Nanobody replacements against a DUF3887 domain-containing protein

Target, a DUF3887 domain-containing protein from Alphaproteobacteria: MENNFGKLGANQIEALQKAQPIVDAILKAQDDGDYDTFCSYFEGALKQNITKDDFHKNQQNIENSMGKVIKTHFVTSLKRAGLVGLVYKCKFSKSDDDFMVTITFNDNSDPLMATGIWIS

Starting nanobody: EVQLVESGGGLVQPGGSLRLSCAASGFSFDSIYPIGWVRRAPGKGEELVARIFPSSGDTSYADSVKGRFTISADISKNTAYLQMNSLRVEDTAVYYCARLPPGFGLGGDPIDYWGQGTLVTVSS

Backbone model:
């Protein structure tokens, strides 16, 4: 049986169902400044590259300039070799701007592990 | 139009020093975007060696350059700097100034805008 999204499922709906709780948890951990919970969702190679100090500096700069996430709206998914990207439109509490948040996942890990998160 | 222009590269002996500059236009350093220095050595991938949030002054460094390199920014001049001390042959690379999105990632990290690069050669 072929899965178009690897272990995330056969289609976008299945991928969202599996990934959405993880996406929500990652964003909440970032908002809360909870380094240990944040890192628990990412592959070990990324953990080695993200120090606690860098995480807190990044979180503090985001919160000071944009605030905390107050709305997320799924926009689309992206397929890449070995990865699935999920793209969200987000609102932050201190800004009227829309921001794009992209979260990428290893499409072959169990449990499902994130490989990156970016705000644009 | 966003532009980043690097300068200050050159040839230097091991143990020497260089200071790179990155003049930005088309956006203000007083923004959400951290500024970074990325290097690319022949036959190797990209390495983010230093990053600064200009408004807060927060910095971070790759382990390979910690204690030897210092990143700084002058918001009034819209310019970032990389002071490179105790240079080694393995620091030889083209150094790019980059405007980065806030975030973290493995491989294929989105780098928002790049400069043209400045060559640093460390050789006896």
């Amino acid at each position: 049986m072929e899965n178009n999204f690897g272990k995330l499922g056969a289609n976008q709906i299945e991928a969202l169902q599996k990934a959405q709780p993880i996406v929500d948890a990652i964003l909440k951990a970032q908002d809360d400044g909870d380094y240990d919970t944040f890192c628990s969702y990412f592959e070990g190679a990324l953990k080695q590259n993200i120090t606690k100090d860098d995480f807190h500096k990044n979180q503090q700069n985001i919160e000071n300039s944009m605030g905390k996430v107050i709305k997320t709206h799924f926009v689309t998914s992206l397929k890449r070799a070995g990865l699935v990207g999920l793209v969200y439109k987000c609102k932050f509490s201190k800004s009227d701007d829309d921001f794009m948040v992209t979260i990428t996942f290893n499409d072959n890990s169990d449990p499902l592990m994130a490989t990156g998160i970016w705000i644009s | 139009e966003v532009q980043l222009v690097e300068s200050g590269g050159g040839l230097v002996q091991p143990g020497g020093s260089l200071r790179l500059s990155c003049a930005a236009s088309g956006f203000s350093f007083d923004s959400i975007y951290p500024i970074g220095w990325v290097r690319r050595a022949p036959g190797k991938g990209e390495e983010l060696v230093a990053r600064i949030f200009p408004s807060s002054g927060d910095t971070s460094y790759a382990d390979s350059v910690k204690g030897r390199f210092t990143i700084s920014a002058d918001i009034s001049k819209n310019t970032a700097y990389l002071q490179m001390n105790s240079l080694r042959v393995e620091d030889t690379a083209v150094y790019y100034c980059a405007r980065l999105p806030p975030g973290f990632g493995l491989g294929g990290d989105p780098i928002d805008y790049w400069g043209q690069g400045t060559l640093v050669t460390v050789s006896s």

Every structure and outcome here is a prediction from a computer model of the interface, not a measurement.

1. The replacements F53->Y/F104->Y, in the binder's CDR2 and CDR3 (numbered sequentially along the chain), are predicted to destabilize the complex relative to the start. Each adds a hydroxyl to an aromatic ring. Neither design can be placed reliably on the target, so contacts cannot explain the difference. The start remains the running best.

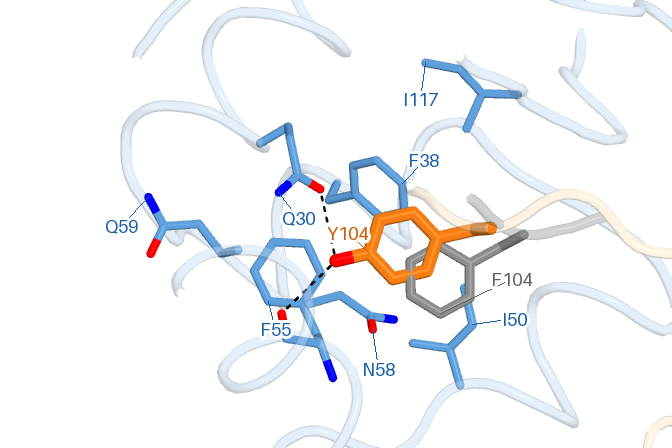
F104->Y, with the old side chain in gray, the new one in orange, and target residues including F38, I50 and F55 in blue. Each close-up shows one of several predicted models, with close polar atoms joined by dashes; only those that persist from model to model count as bonds in the text.

2. P101->L, in CDR3, is predicted to stabilize the complex greatly. The binder now takes a defined position, with L101 lying against target W118 and S120. Leucine may cover the tryptophan's broad nonpolar face better than proline can, and removing the proline ring may also free the backbone. This design becomes the running best, and L101 is carried forward.

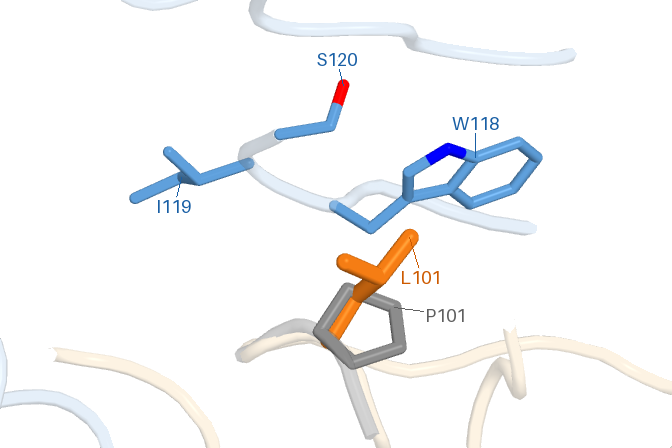
P101->L beside target W118, I119 and S120.

3. With T59->S/L106->F, the design is predicted to destabilize the complex. In CDR2, S59 keeps threonine's backbone hydrogen bond to target K57. In CDR3, F106 keeps the backbone bond with target T115 but loses leucine's packing against it. The rigid ring may fit less well, although neither replacement is tested alone. Both are dropped.

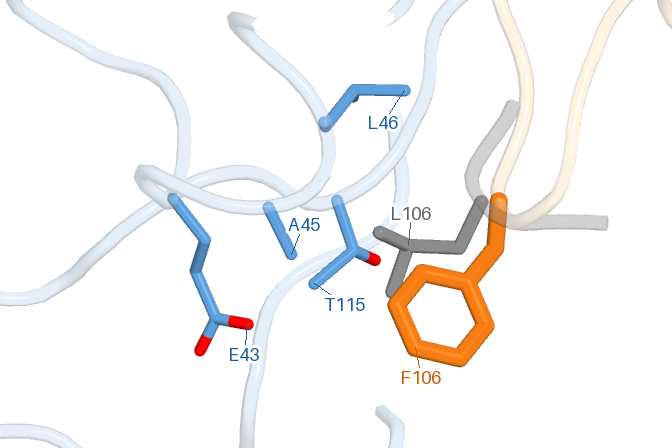
L106->F near target E43, A45, L46 and T115.

4. F104->K is predicted to destabilize the complex severely. In the running best, binder F104 nestles among target F38, I50, D54, F55 and N58, and its backbone hydrogen-bonds with that of target I117. With lysine, no dependable binding arrangement emerges. This largely hydrophobic pocket probably suits a nonpolar ring much better than a charge that is costly to bury.

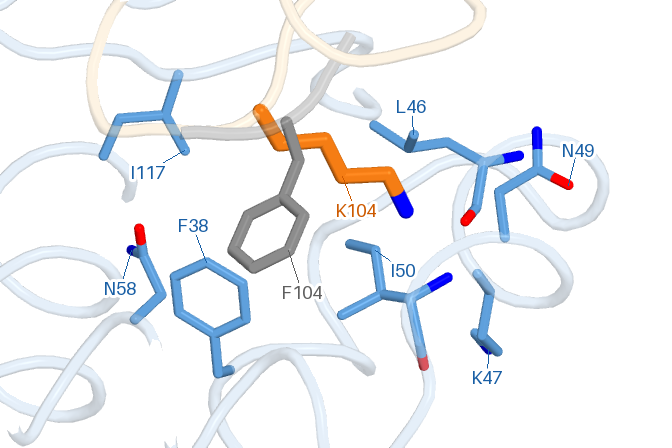
F104->K laid onto the earlier design's pose, with target residues including F38, L46, I50 and I117.

5. The CDR3 pair L101->G/F104->W is predicted to destabilize the complex greatly, and the binder's placement becomes uncertain. Glycine removes the side chain that rests on target W118 and S120, while tryptophan may be too large for the pocket at target F38, I50 and F55. Either or both could be responsible.

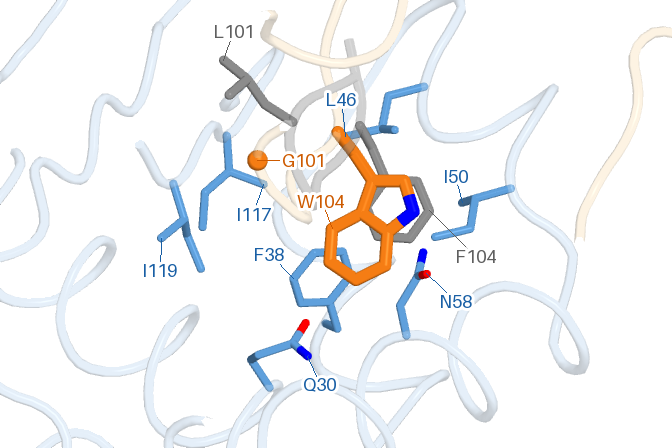
L101->G/F104->W with target residues including F38, I50, I117 and I119.

6. In CDR2, F53->Y/S55->Y is predicted to leave stability about unchanged. Binder F53 touches only target N61, whereas Y53 also reaches K57 and N58. Binder Y55 meets target N64 and S65, where serine has no lasting contact. Hydrogen bonds form from the binder's I32 backbone to target N61 and from binder S60 to target K57, but those from binder S56 and D58 to target N61 disappear. Gains and losses appear to cancel, and the running best stays.

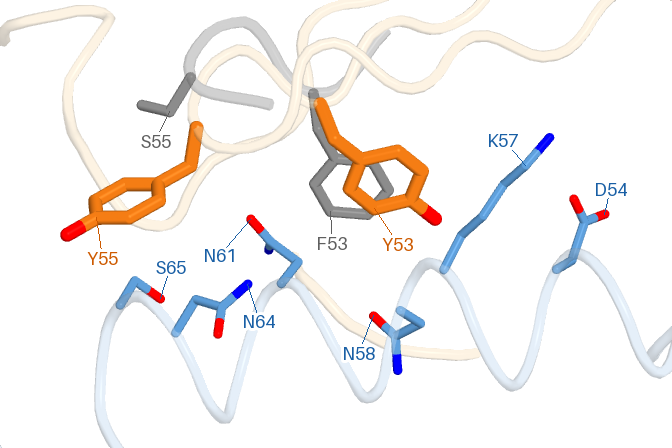
F53->Y/S55->Y with target residues including K57, N58, N61, N64 and S65.

7. I32->T, in CDR1, is predicted to destabilize the complex sharply. Isoleucine sits against target M66 and F99, while the threonine design has no well-defined position. A shorter, more polar side chain probably covers these hydrophobic residues poorly.

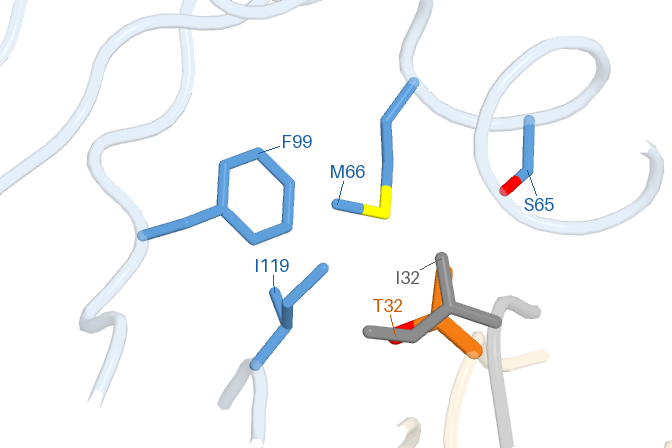
I32->T beside target S65, M66, F99 and I119.

8. Together, P102->N/G103->T are predicted to destabilize the complex greatly. In the running best, binder P102 rests on target I62 and pairs its backbone with target I119, while the binder's G103 backbone hydrogen-bonds to target N58. The new design cannot be placed with confidence. Proline's rigidity and glycine's freedom to turn may shape this stretch of CDR3, but their contributions are not separated here.

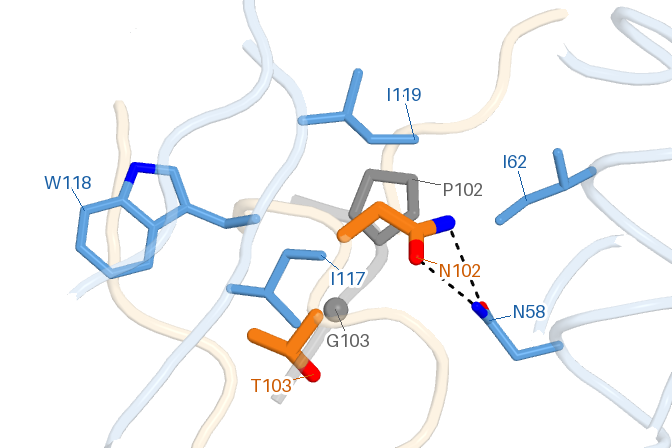
P102->N/G103->T with target N58, I62, I117, W118 and I119.

9. The design carrying F53->M/L101->Y is predicted to destabilize the complex severely. It alters the side chains that meet target N61 and target W118 and S120, respectively, and yields no reliable interface. Tyrosine may be too bulky beside the tryptophan, though losing the CDR2 ring could also matter.

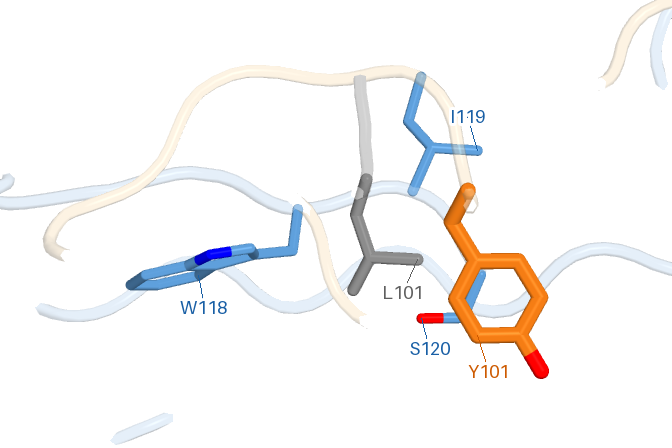
L101->Y beside target W118, I119 and S120.

10. F104->K/L106->R is predicted to destabilize the complex greatly. Positive charges replace both the ring among target F38, I50 and F55 and the leucine against target T115, leaving the binding geometry unresolved. Lysine alone has a large effect in design 4, so this says little about the arginine.

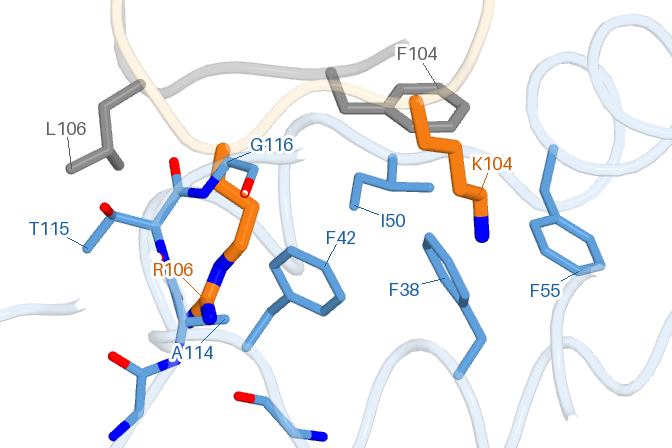
F104->K/L106->R laid onto the earlier design's pose, with target residues including F38, I50, F55 and T115.

11. On its own, L106->R is predicted to destabilize the complex. Arginine retains leucine's packing and backbone hydrogen bond with target T115 and adds a salt bridge to target E43, so the contacts do not explain the result. Restraining a long charged side chain and stripping away its water may cost more than the bridge returns. Leucine stays.

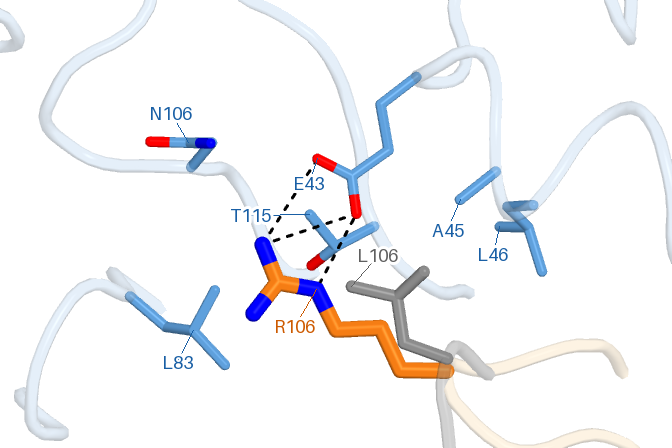
L106->R with target residues including E43, L46 and T115.

12. Further along CDR3, P110->S is predicted to destabilize the complex strongly. Proline lies against target W118, whereas serine makes no persistent contact, and a hydrogen bond from binder S60 to target D54 is also lost. Proline rings pack well on aromatic faces, and this one may additionally steady the loop.

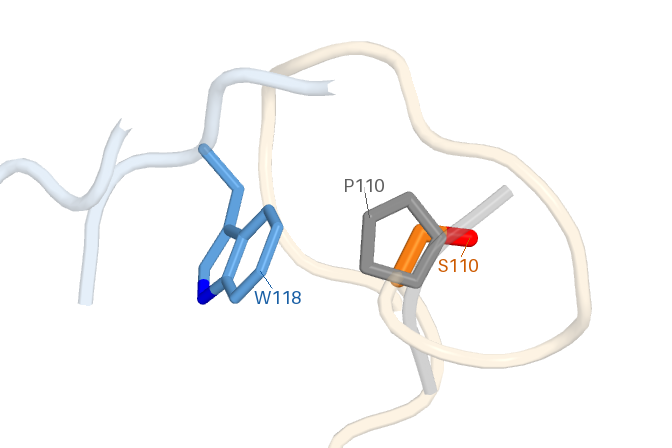
P110->S beside target W118.

13. T59->R/P102->D is predicted to destabilize the complex greatly. Binder T59 makes a backbone hydrogen bond to target K57, and binder P102 contacts target I62 and I119, but the new design finds no trustworthy fit. As in design 8, a polar residue replaces the proline beside a hydrophobic surface. That is a plausible cause, although both designs carry a second replacement.

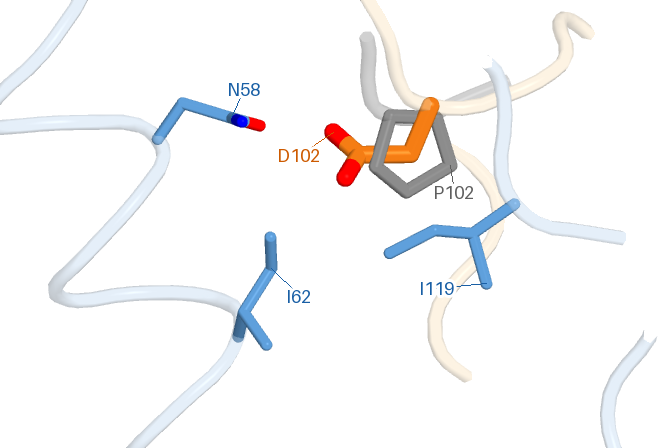
P102->D near target N58, I62 and I119.

14. The single replacement F104->N is predicted to destabilize the complex severely. The ring that fits among target F38, I50 and F55 is gone, and the binder's position is again uncertain. Asparagine is neutral yet fares poorly like lysine, suggesting that the pocket needs nonpolar bulk as well as the absence of charge.

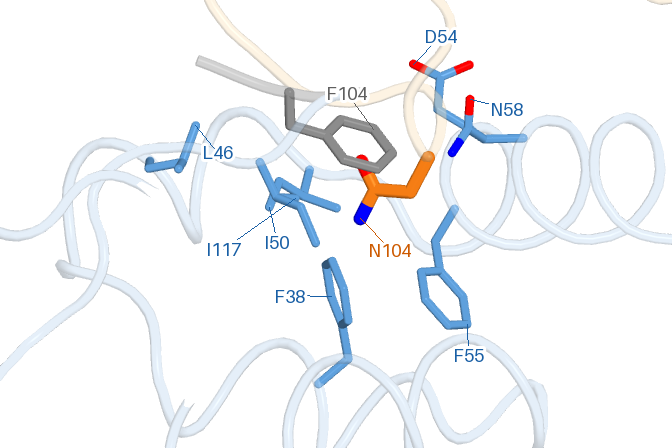
F104->N laid onto the earlier design's pose, with target residues including F38, I50, F55 and N58.

15. Combined, F53->Y/D109->P are predicted to stabilize the complex. Binder Y53 keeps phenylalanine's contact with target N61 and adds packing and a hydrogen bond to target N58, although binder S60 loses its bond to target D54. Neither aspartate nor proline at binder position 109 steadily touches the target, so any benefit there may come from stiffening CDR3. Tyrosine seems suited to its polar neighbors, but it also appears in designs 1 and 6 without a net gain, and neither replacement can take sole credit. Both join L101 in the new running best.

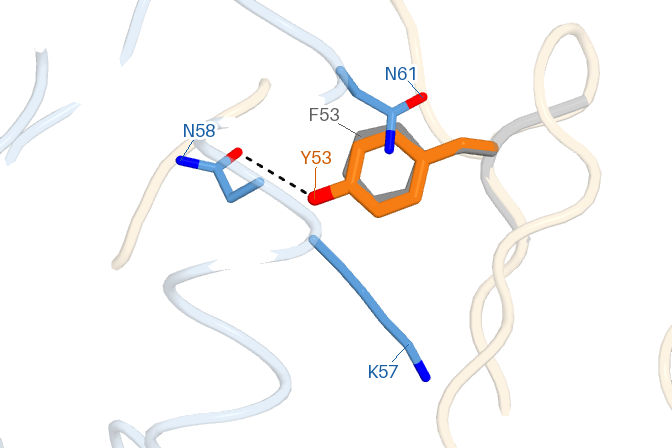
F53->Y beside target K57, N58 and N61.

16. L101->M is predicted to destabilize the complex greatly relative to that running best. Methionine still meets target W118 but loses leucine's contact with target S120, and the binder shifts. Both side chains are hydrophobic, so leucine's branched shape probably matters. The replacement is dropped.

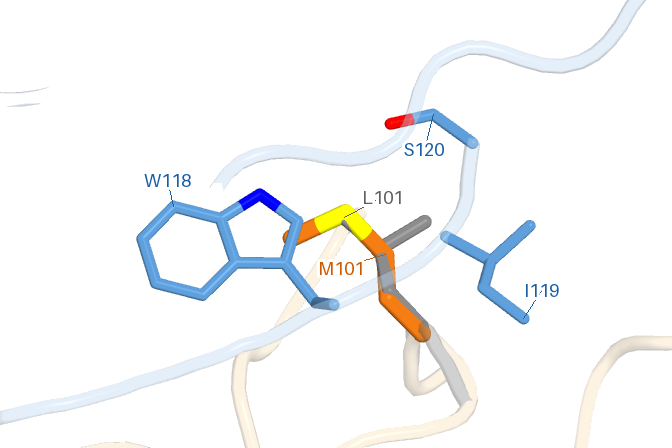
L101->M beside target W118, I119 and S120.

The best overall is design 15, which carries F53->Y/P101->L/D109->P. It is predicted to stabilize the complex greatly compared with the start, with moderate confidence in the modeled interface.

Final sequence: EVQLVESGGGLVQPGGSLRLSCAASGFSFDSIYPIGWVRRAPGKGEELVARIYPSSGDTSYADSVKGRFTISADISKNTAYLQMNSLRVEDTAVYYCARLLPGFGLGGPPIDYWGQGTLVTVSS

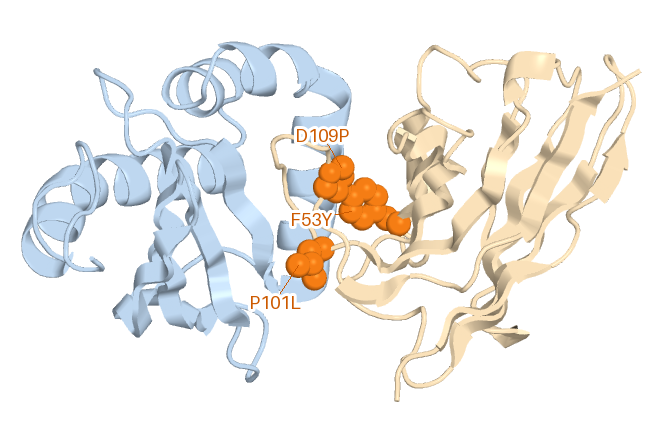
The whole final complex, with the target in pale blue, the binder in pale orange, and side chains that differ from the start as orange spheres.

Against this target, the predictions favor a CDR3 that combines backbone pairing with closely fitted nonpolar side chains. Binder F104 fills the pocket at target F38, I50 and F55, binder L101 and P110 rest on target W118, and binder L106 meets target T115. The backbones of binder P102, G103 and F104 hydrogen-bond to target I119, N58 and I117, respectively. In CDR1, hydrophobic I32 is preferred against target M66 and F99.

CDR2 supplies the polar side of the modeled interface. Binder R51 forms a salt bridge with target D54, Y53 hydrogen-bonds to target N58, S56 and D58 to target N61, and the T59 backbone to target K57. Binder Y53 is favored in combination with P109.

The predictions argue against polar or charged replacements at binder positions 32, 104 and 110, methionine at 101, arginine at 106 and, less certainly, changes to P102 and G103. They also caution against valuing an extra contact or salt bridge for its own sake, since neither ensures a gain in predicted stability.